Mutating a nanobody against a bacterial cytoplasmic protein

The target was a bacterial cytoplasmic protein, or possibly one domain of it: MSPETKDQKIKVVSYSGYRGEEIPRSLIIDGKKINVVEIIKTWIEEDLMTRKVRRAFYLKGSDGLKHTIYYNENSMEWFYKIKI

The starting nanobody, numbered sequentially along its chain, was: QVQLVESGGGSVQAGGSLRLSCAASGNTSSLYFMGWFRQGPGKEREGVASILTRSGNTYYTDSVKGRFTISQDNAKNTIYLQMNSLKPEDTAMYFCAGVSNYIPYVIRPSAYDYWGRGTQVTVSS

Co-folded model of the target and the binder:
Amino acid sequence: MSPETKDQKIKVVSYSGYRGEEIPRSLIIDGKKINVVEIIKTWIEEDLMTRKVRRAFYLKGSDGLKHTIYYNENSMEWFYKIKI
Amino acid sequence: QVQLVESGGGSVQAGGSLRLSCAASGNTSSLYFMGWFRQGPGKEREGVASILTRSGNTYYTDSVKGRFTISQDNAKNTIYLQMNSLKPEDTAMYFCAGVSNYIPYVIRPSAYDYWGRGTQVTVSS
Repeated sequence: MSPETKDQKIKVVSYSGYRGEEIPRSLIIDGKKINVVEIIKTWIEEDLMTRKVRRAFYLKGSDGLKHTIYYNENSMEWFYKIKI
Repeated sequence: QVQLVESGGGSVQAGGSLRLSCAASGNTSSLYFMGWFRQGPGKEREGVASILTRSGNTYYTDSVKGRFTISQDNAKNTIYLQMNSLKPEDTAMYFCAGVSNYIPYVIRPSAYDYWGRGTQVTVSS
């Protein structure tokens, strides 16, 4: 994968839903905390080549910006989606 | 407080190469993204390339992929734009920009807070 498509690994404070799904409460990027004010949209993506499944969230942060993050359920890691 | 100074602009024939430099000074450790932007005659300013300074990840507009390369030298607080296979359409004032926040759209000019004065690149046919 080329460097310009590589997303950044981040830390997320999350809570578990009743089915054990991870739901983001805040994002921590380079020590800065952004609280999740609203989850606008959620969806599930599967990469057909790697078969990795990820749960994506389009959300409004306390910084007033909209962010896209995702949770890789296989690695249990969170990533920030960089857009052009 | 961040100051950005571009250099390396000039005139070149189509097919040629130029290397731009942008030196950052001031509170440079606060920068998350730096990038190159350009404004051609009668056009709006557009993103060319950007770099996430802490990871080194790079991002490009489609029209320059394979021809331009953004890079950084963290020890010198400097980013570069290597421009190869230049076309007359690349003629523009080129600007260095920076931002101290994480941004969702990494080559949009409105996302950037700090701007240099620009350096002219002219590509003749």

Every structure and binding effect described here was computed, and none was measured.

The first variant, F33L/T58N/Y59T/V106F, had lower predicted affinity than the starting design. Its mutations spanned all three binding loops, CDR1, CDR2 and CDR3. Neither nanobody could be placed reliably on the target, so there were no contacts to explain the difference.

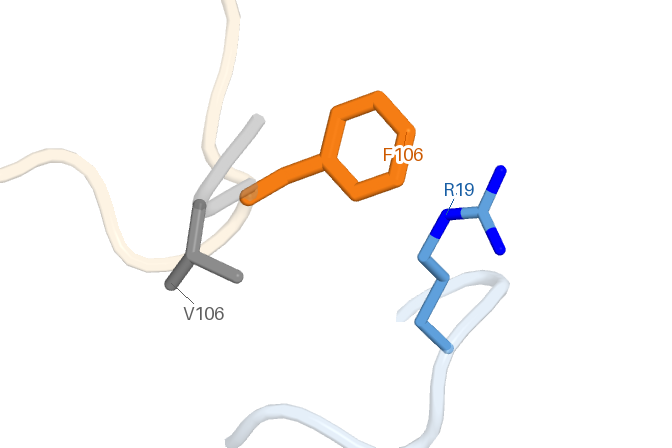
V106F near target Arg19, with the old binder laid onto the new pose, the old side chain in gray, the new one in orange and the target in blue. In every panel, a dashed line is a polar contact in that particular model; the description keeps to bonds found in a majority of the models.

Y59N, made on the starting design, was predicted to be harmful. It exchanged an aromatic ring in CDR2 for a small amide, but with no dependable pose before or after, the reason remained unclear.

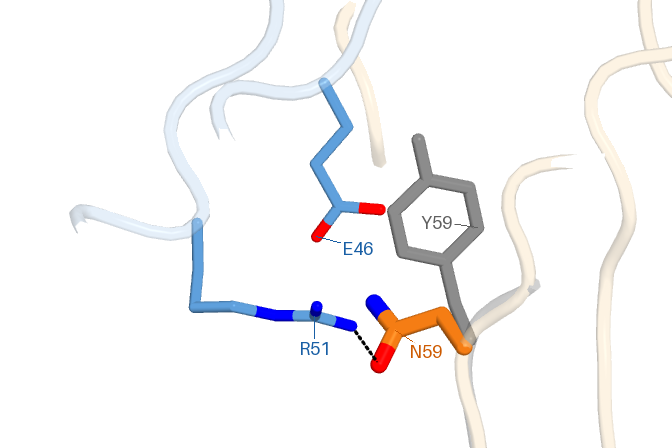
Y59N near target Glu46 and Arg51, with the old binder laid onto the new pose.

L52A/Y102F/Y105S/I107L was more likely to bind, by the model, and became the parent sequence for the next mutations. There was now a defined interface to look at. In CDR3, Phe102 rested against target Ile29, Tyr80 and Ile82, a hydrophobic patch well suited to an aromatic ring, and Leu107 lay against target Ile84. Ala52 in CDR2 only grazed target Asp30, as Ser105 in CDR3 did target Lys83. Those smaller side chains may have let the loops settle onto the surface, although no single mutation could be given the credit.

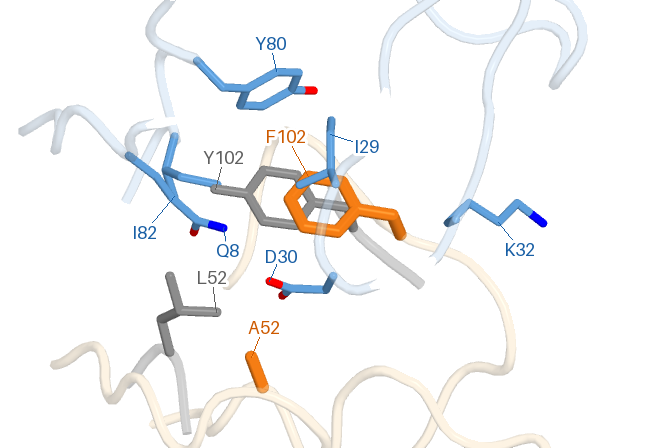
Y102F and L52A among target Ile29, Asp30, Tyr80 and Ile82.

Y32F/A52L/F102Y/P104K was expected to hurt badly. In the parent, Tyr32 of CDR1 leaned on the target's Lys32, while Pro104 of CDR3 touched target Tyr80 and made a backbone-to-backbone hydrogen bond with target Lys83. The variant had no reliable placement. Replacing a rigid proline with lysine could have loosened that backbone pairing, but the other mutations were possible causes too.

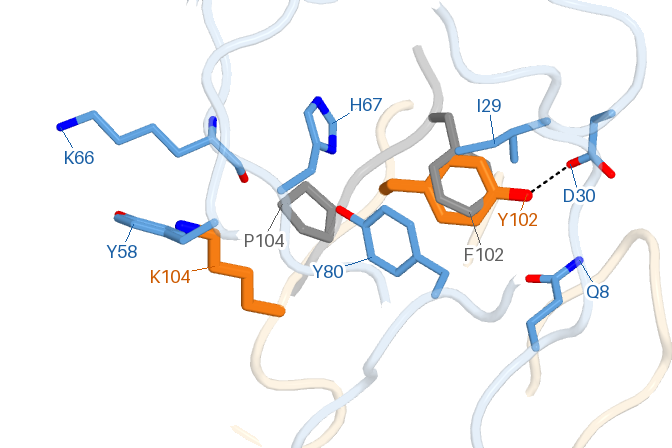
F102Y and P104K with target Ile29, Lys66, His67 and Tyr80.

With A111E alone, predicted affinity was higher, and the mutation was carried forward. This CDR3 position made no lasting contact with the target as either alanine or glutamate, so contacts did not explain the gain. An added negative charge might have suited the lysine-rich site from a distance, or influenced the shape of the loop.

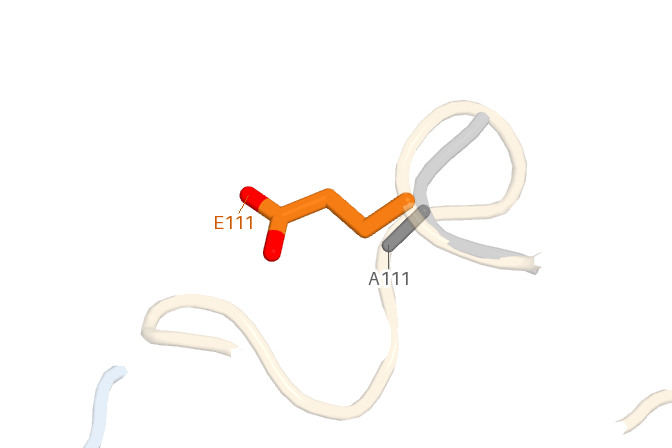
A111E, with no target residue close enough to draw.

Next came Y32P/S55T/Y59H/P104S, which was predicted to be very harmful. The parent's Tyr59 had stretched across target Lys6, Ile82 and Ile84, and Ser55, also in CDR2, had brushed target Asp30. Histidine offered less hydrophobic surface than tyrosine, and the variant also gave up the ring against target Lys32 and the proline paired with target Lys83. Any of these changes could have been why the pose became uncertain.

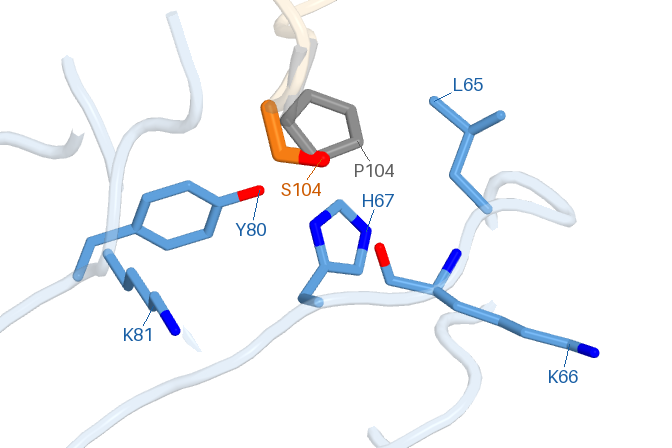
P104S, overlaid on the earlier pose, near target Leu65, His67 and Tyr80.

The single mutation D113A made the nanobody far less likely to bind, by the model. Neither the aspartate nor the alanine at this CDR3 position held a steady contact with the target, which left the result without a direct explanation. In this particular parent, the aspartate may have mattered through overall charge or loop conformation.

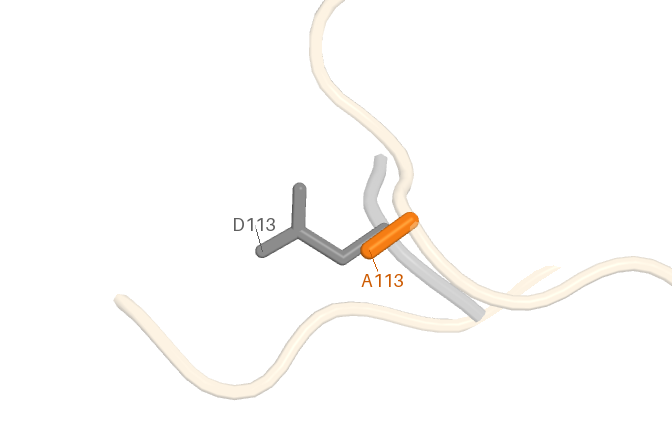
D113A, with no target residue within drawing range.

Predicted affinity was much lower for S55A/Y59F/F102T/I103L, and the model could not settle on a pose. Binder Phe102 had been lodged against target Ile29, Asp30, Tyr80 and Ile82, whereas its neighbor Ile103 only skimmed target Leu65 and Tyr80. A small, polar threonine probably could not cover the patch the ring had occupied, though the hydroxyls of binder Ser55 and Tyr59 disappeared at the same time.

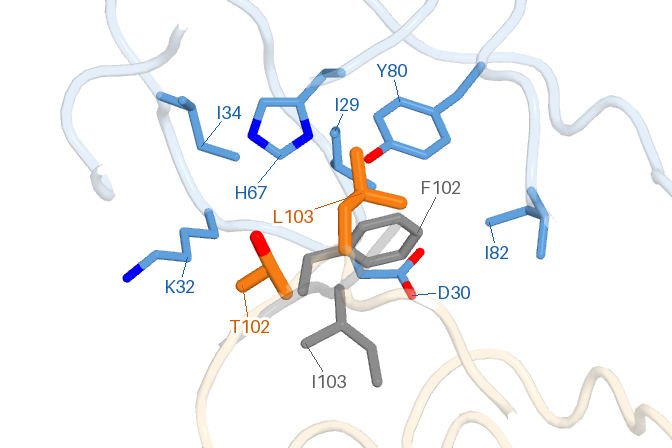
F102T and I103L, overlaid on the earlier pose, beside target Ile29, Tyr80 and Ile82.

Y32F/F102V/I103L/S105T was predicted to be strongly harmful. Valine kept binder position 102 hydrophobic but lacked the broad face that phenylalanine had presented to target Ile29, Tyr80 and Ile82. The other mutations were conservative, at residues touching target Lys32, Leu65, Tyr80 and Lys83. No trustworthy pose emerged, which suggested, without proving it, that hydrophobicity alone was insufficient at position 102.

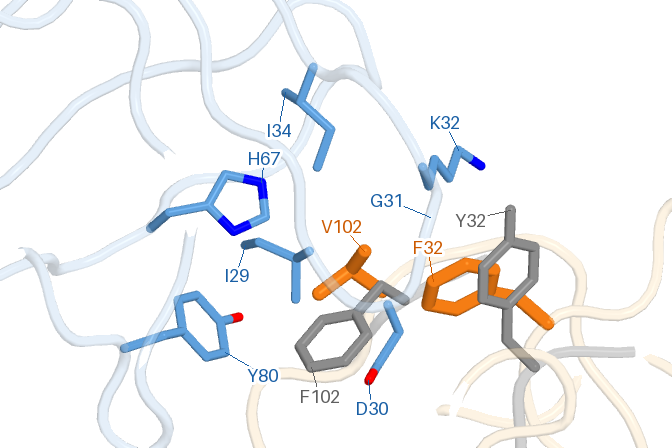
F102V and Y32F with target Ile29, Asp30, Lys32 and Tyr80.

For Y32S/R54S/Y59M/L107A, the model made binding far less likely and gave no clear placement. Both binder tyrosines lost their rings, one from target Lys32 and the other from target Lys6, Ile82 and Ile84. Binder Leu107, which had rested on Ile84, shrank to alanine, and Arg54 of CDR2, in light contact with target Asp30, lost its charge. Together these plausibly stripped away too much contact surface.

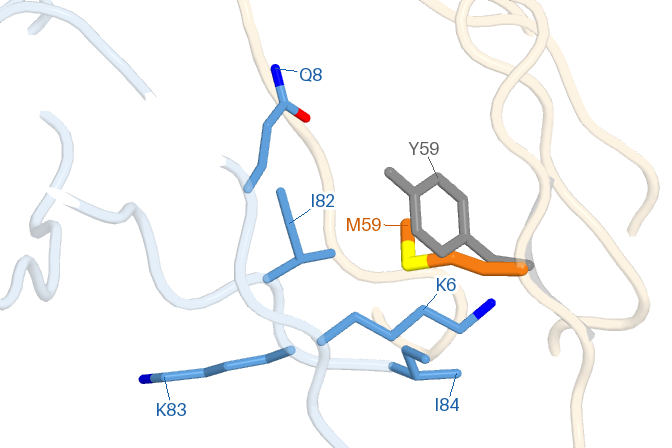
Y59M, overlaid on the earlier pose, beside target Lys6, Ile82 and Ile84.

A52L/S100K/F102Y/R108K was expected to hurt a great deal. It enlarged binder Ala52 beside target Asp30 and added a hydroxyl to the ring on the hydrophobic patch. Ser100 and Arg108 of CDR3 had made no persistent contacts. Crowding by leucine, or a new lysine near a lysine-rich surface, might have contributed, but the variant's pose was too uncertain to tell.

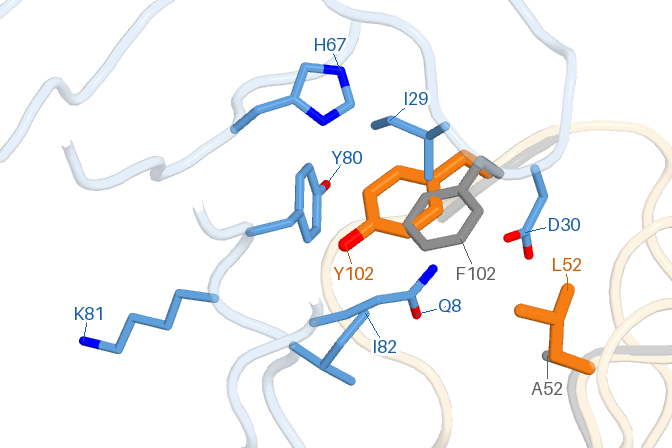
F102Y and A52L, overlaid on the earlier pose, near target Gln8, Ile29, Asp30 and Tyr80.

Y32L/F102Y/I103S/S105T had sharply lower predicted affinity, with no dependable pose. Besides altering the ring at binder position 102 and the serine near target Lys83, it removed the aromatic partner of target Lys32 and put a polar residue where Ile103 had skimmed target Leu65 and Tyr80. Lost packing was one possible cause, but the mutations could not be separated.

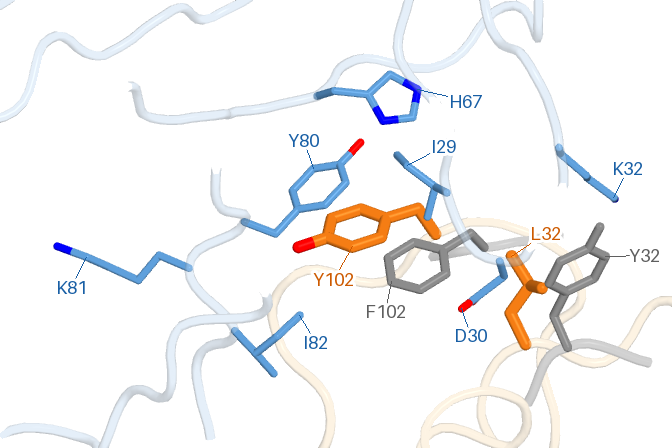
F102Y and Y32L with target Ile29, Lys32, Tyr80 and Ile82.

By the model, A52L/F102Y/S105Y/D113A was much less likely to bind. Here a pose survived, with rearranged contacts. Binder Leu52 grazed target Gln8 instead of Asp30. Binder Tyr102 kept target Ile29 and Tyr80 but exchanged Asp30 and Ile82 for Gln8, Tyr105 lay along target Lys83, and Ala113 stayed out of contact.

Elsewhere, binder Arg54 gained a salt bridge to target Asp30, and Tyr59 a hydrogen bond to the backbone of target Lys6. However, binder Tyr32 left target Lys32, and the framework's Lys65 lost its salt bridge to target Glu4, although framework Asp62 also escaped that glutamate's like charge. The bulkier residues may have shifted the whole nanobody, so that the new contacts came at the expense of old ones.

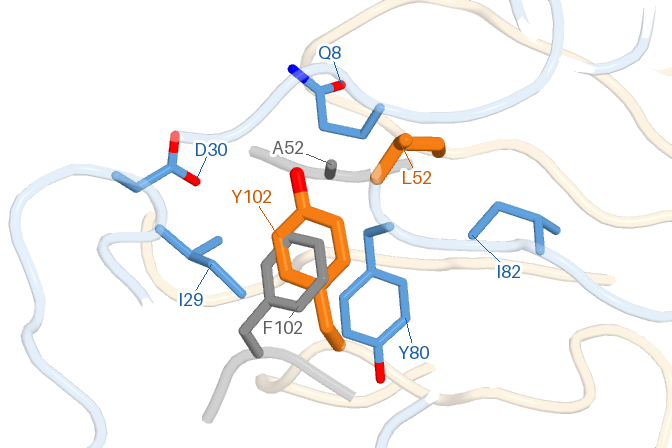
F102Y and A52L among target Gln8, Ile29, Asp30, Tyr80 and Ile82.

V99T/F102Y/S110G/D113A, entirely within CDR3, was predicted to be helpful and became the new parent sequence. Binder Tyr102 hydrogen-bonded to target Gln8 while its ring stayed against Ile29, Asp30 and Tyr80, though no longer Ile82. Tyrosine seemed to suit a hydrophobic patch with a polar edge. Binder Arg54 now rested on target Asp30, Asn101 on target Leu65, and the backbone of Ser100 replaced Asn101 as a hydrogen-bond partner of target Lys32.

Binder positions 99, 110 and 113 had no steady contacts before or after. Since D113A alone had been predicted to be very harmful, and F102Y had appeared in several rejected variants, the gain apparently depended on the combination.

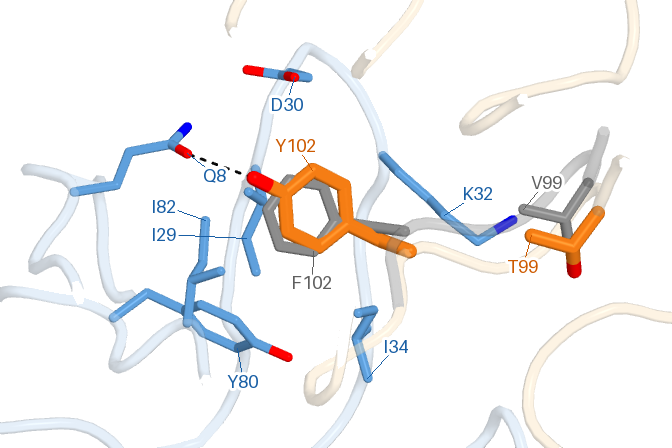
F102Y and V99T with target Gln8, Ile29, Asp30, Lys32 and Tyr80.

Against this parent, predicted affinity was far lower for R54H/Y102L/P104R/S105L, which could not be placed with confidence. Leucine had no way to reproduce the hydrogen bond from Tyr102 to target Gln8, and histidine was a poorer charge partner than arginine for target Asp30. The proline paired with target Lys83 became a flexible, positive residue, and the serine next to it grew. Each was a plausible cost.

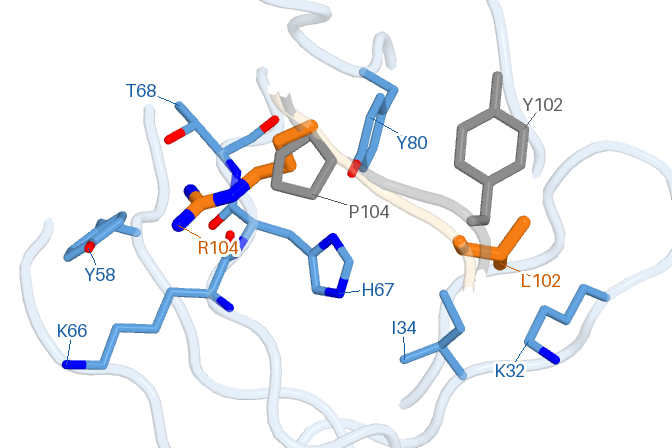
Y102L and P104R, overlaid on the earlier pose, near target Lys32, Lys66, His67 and Tyr80.

Y32K/S55M/Y59E/P104V was expected to hurt severely, and its pose was unresolved. It put a lysine where binder Tyr32 had met the target's Lys32, inviting repulsion, and a glutamate where Tyr59 had covered target Lys6, Ile82 and Ile84. That acid might have suited Lys6, but hardly the isoleucines. The variant also added bulk near target Asp30 and removed the proline from the backbone pairing.

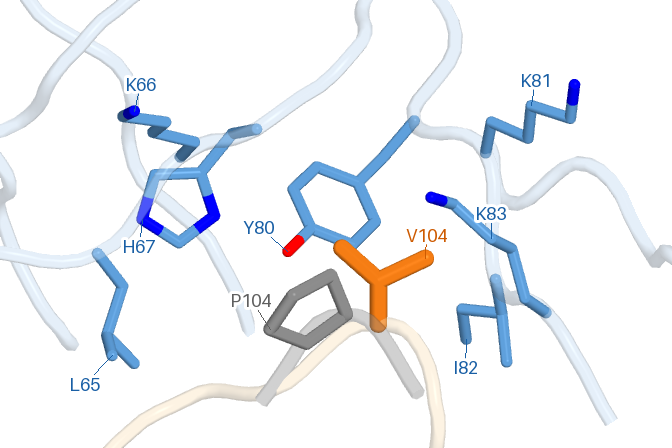
P104V, overlaid on the earlier pose, beside target Tyr80, Lys81, Ile82 and Lys83.

A52I/Y102W/P104T/S105F was predicted to be highly harmful, leaving no reliable pose. Tryptophan kept an aromatic group at binder position 102, but it was larger and lacked the tyrosine hydroxyl suited to target Gln8. The small residues beside target Asp30 and Lys83 also became bulky. Crowding, perhaps compounded by the loss of Pro104, was a reasonable interpretation.

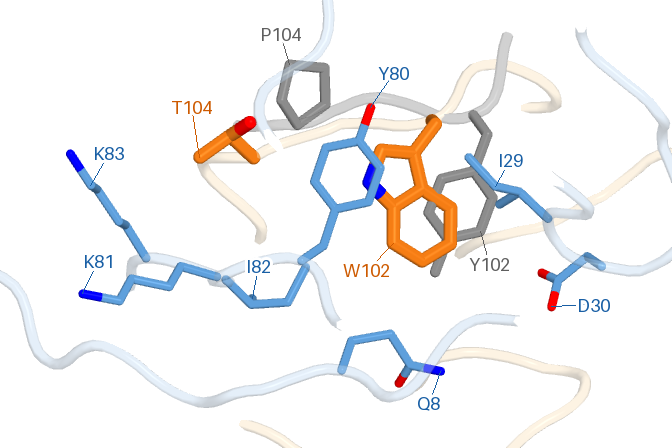
Y102W and P104T with target Gln8, Ile29, Tyr80 and Lys83.

With S55R/S100E/N101W/V106Q, binding was much less likely by the model, and the placement was again uncertain. Binder Val106 had sat against target Ile82 and Ile84 while its backbone hydrogen-bonded to that of Lys83, a setting probably ill suited to polar glutamine. Larger side chains also replaced binder Ser55 near target Asp30, Ser100 near target Lys32 and Asn101 on target Leu65, so the blame could have been shared.

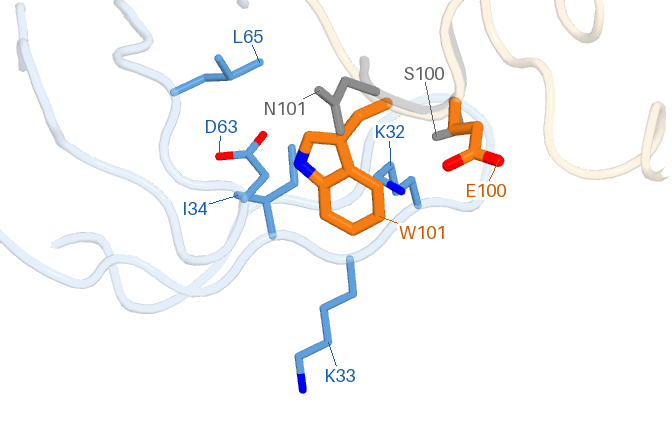
N101W and S100E, overlaid on the earlier pose, near target Lys32, Asp63 and Leu65.

Y32L/T99V/S105Y/V106I gave much lower predicted affinity and no convincing pose. Isoleucine preserved the hydrophobic character facing target Ile82 and Ile84, but added bulk, as did tyrosine beside target Lys83. The ring on target Lys32 was removed as well, while binder Thr99 had had no regular contact to lose. The result therefore could not show whether V106I alone would have been tolerated.

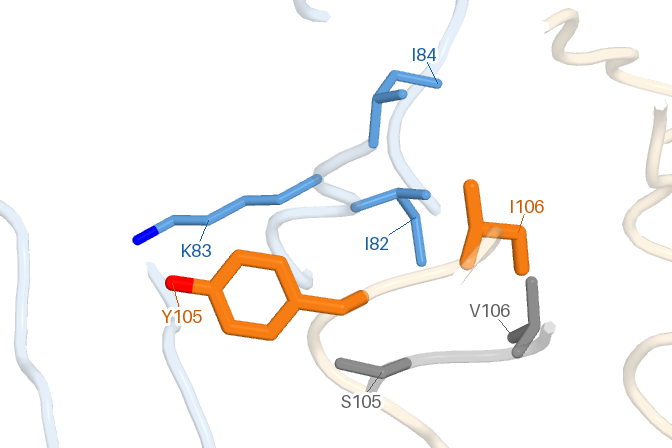
V106I and S105Y beside target Ile82, Lys83 and Ile84.

The best design overall carried L52A/V99T/Y105S/I107L/S110G/A111E/D113A, with position 102 back at its original tyrosine. By the model it was far more likely to bind than the start, although confidence in its interface was only moderate. Its sequence was: QVQLVESGGGSVQAGGSLRLSCAASGNTSSLYFMGWFRQGPGKEREGVASIATRSGNTYYTDSVKGRFTISQDNAKNTIYLQMNSLKPEDTAMYFCAGTSNYIPSVLRPGEYAYWGRGTQVTVSS

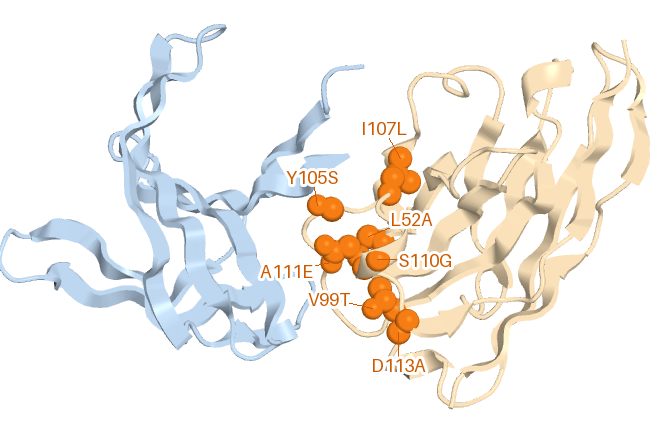
The whole final complex, with the target in pale blue, the binder in pale orange and the side chains that differ from the start as orange spheres.

So what did the predictions favor against this target? CDR3 carried most of the interface. It placed a phenylalanine or tyrosine at position 102 against target Ile29, Asp30 and Tyr80, with the tyrosine of the best design also hydrogen-bonding to Gln8. Binder Pro104 and Val106 paired with the backbone of target Lys83, while the aliphatic Val106 and Leu107 and the aromatic Tyr59 together covered target Ile82 and Ile84. Around that center, the model favored a design with Tyr32 and the Ser100 backbone on target Lys32, Asn101 on target Leu65, Arg54 on target Asp30 and framework Lys65 opposite target Glu4, a pairing that left binder Asp62 close to a like charge.

The predictions also favored small side chains at binder positions 52 and 105, and glutamate at 111. They went against variants that enlarged those small residues, replaced Tyr32, Tyr59, Pro104 or Val106, or put a nonaromatic residue or tryptophan at 102. Most of that evidence came from grouped mutations, and even a position out of contact, such as 113, could not be assumed safe to change on its own.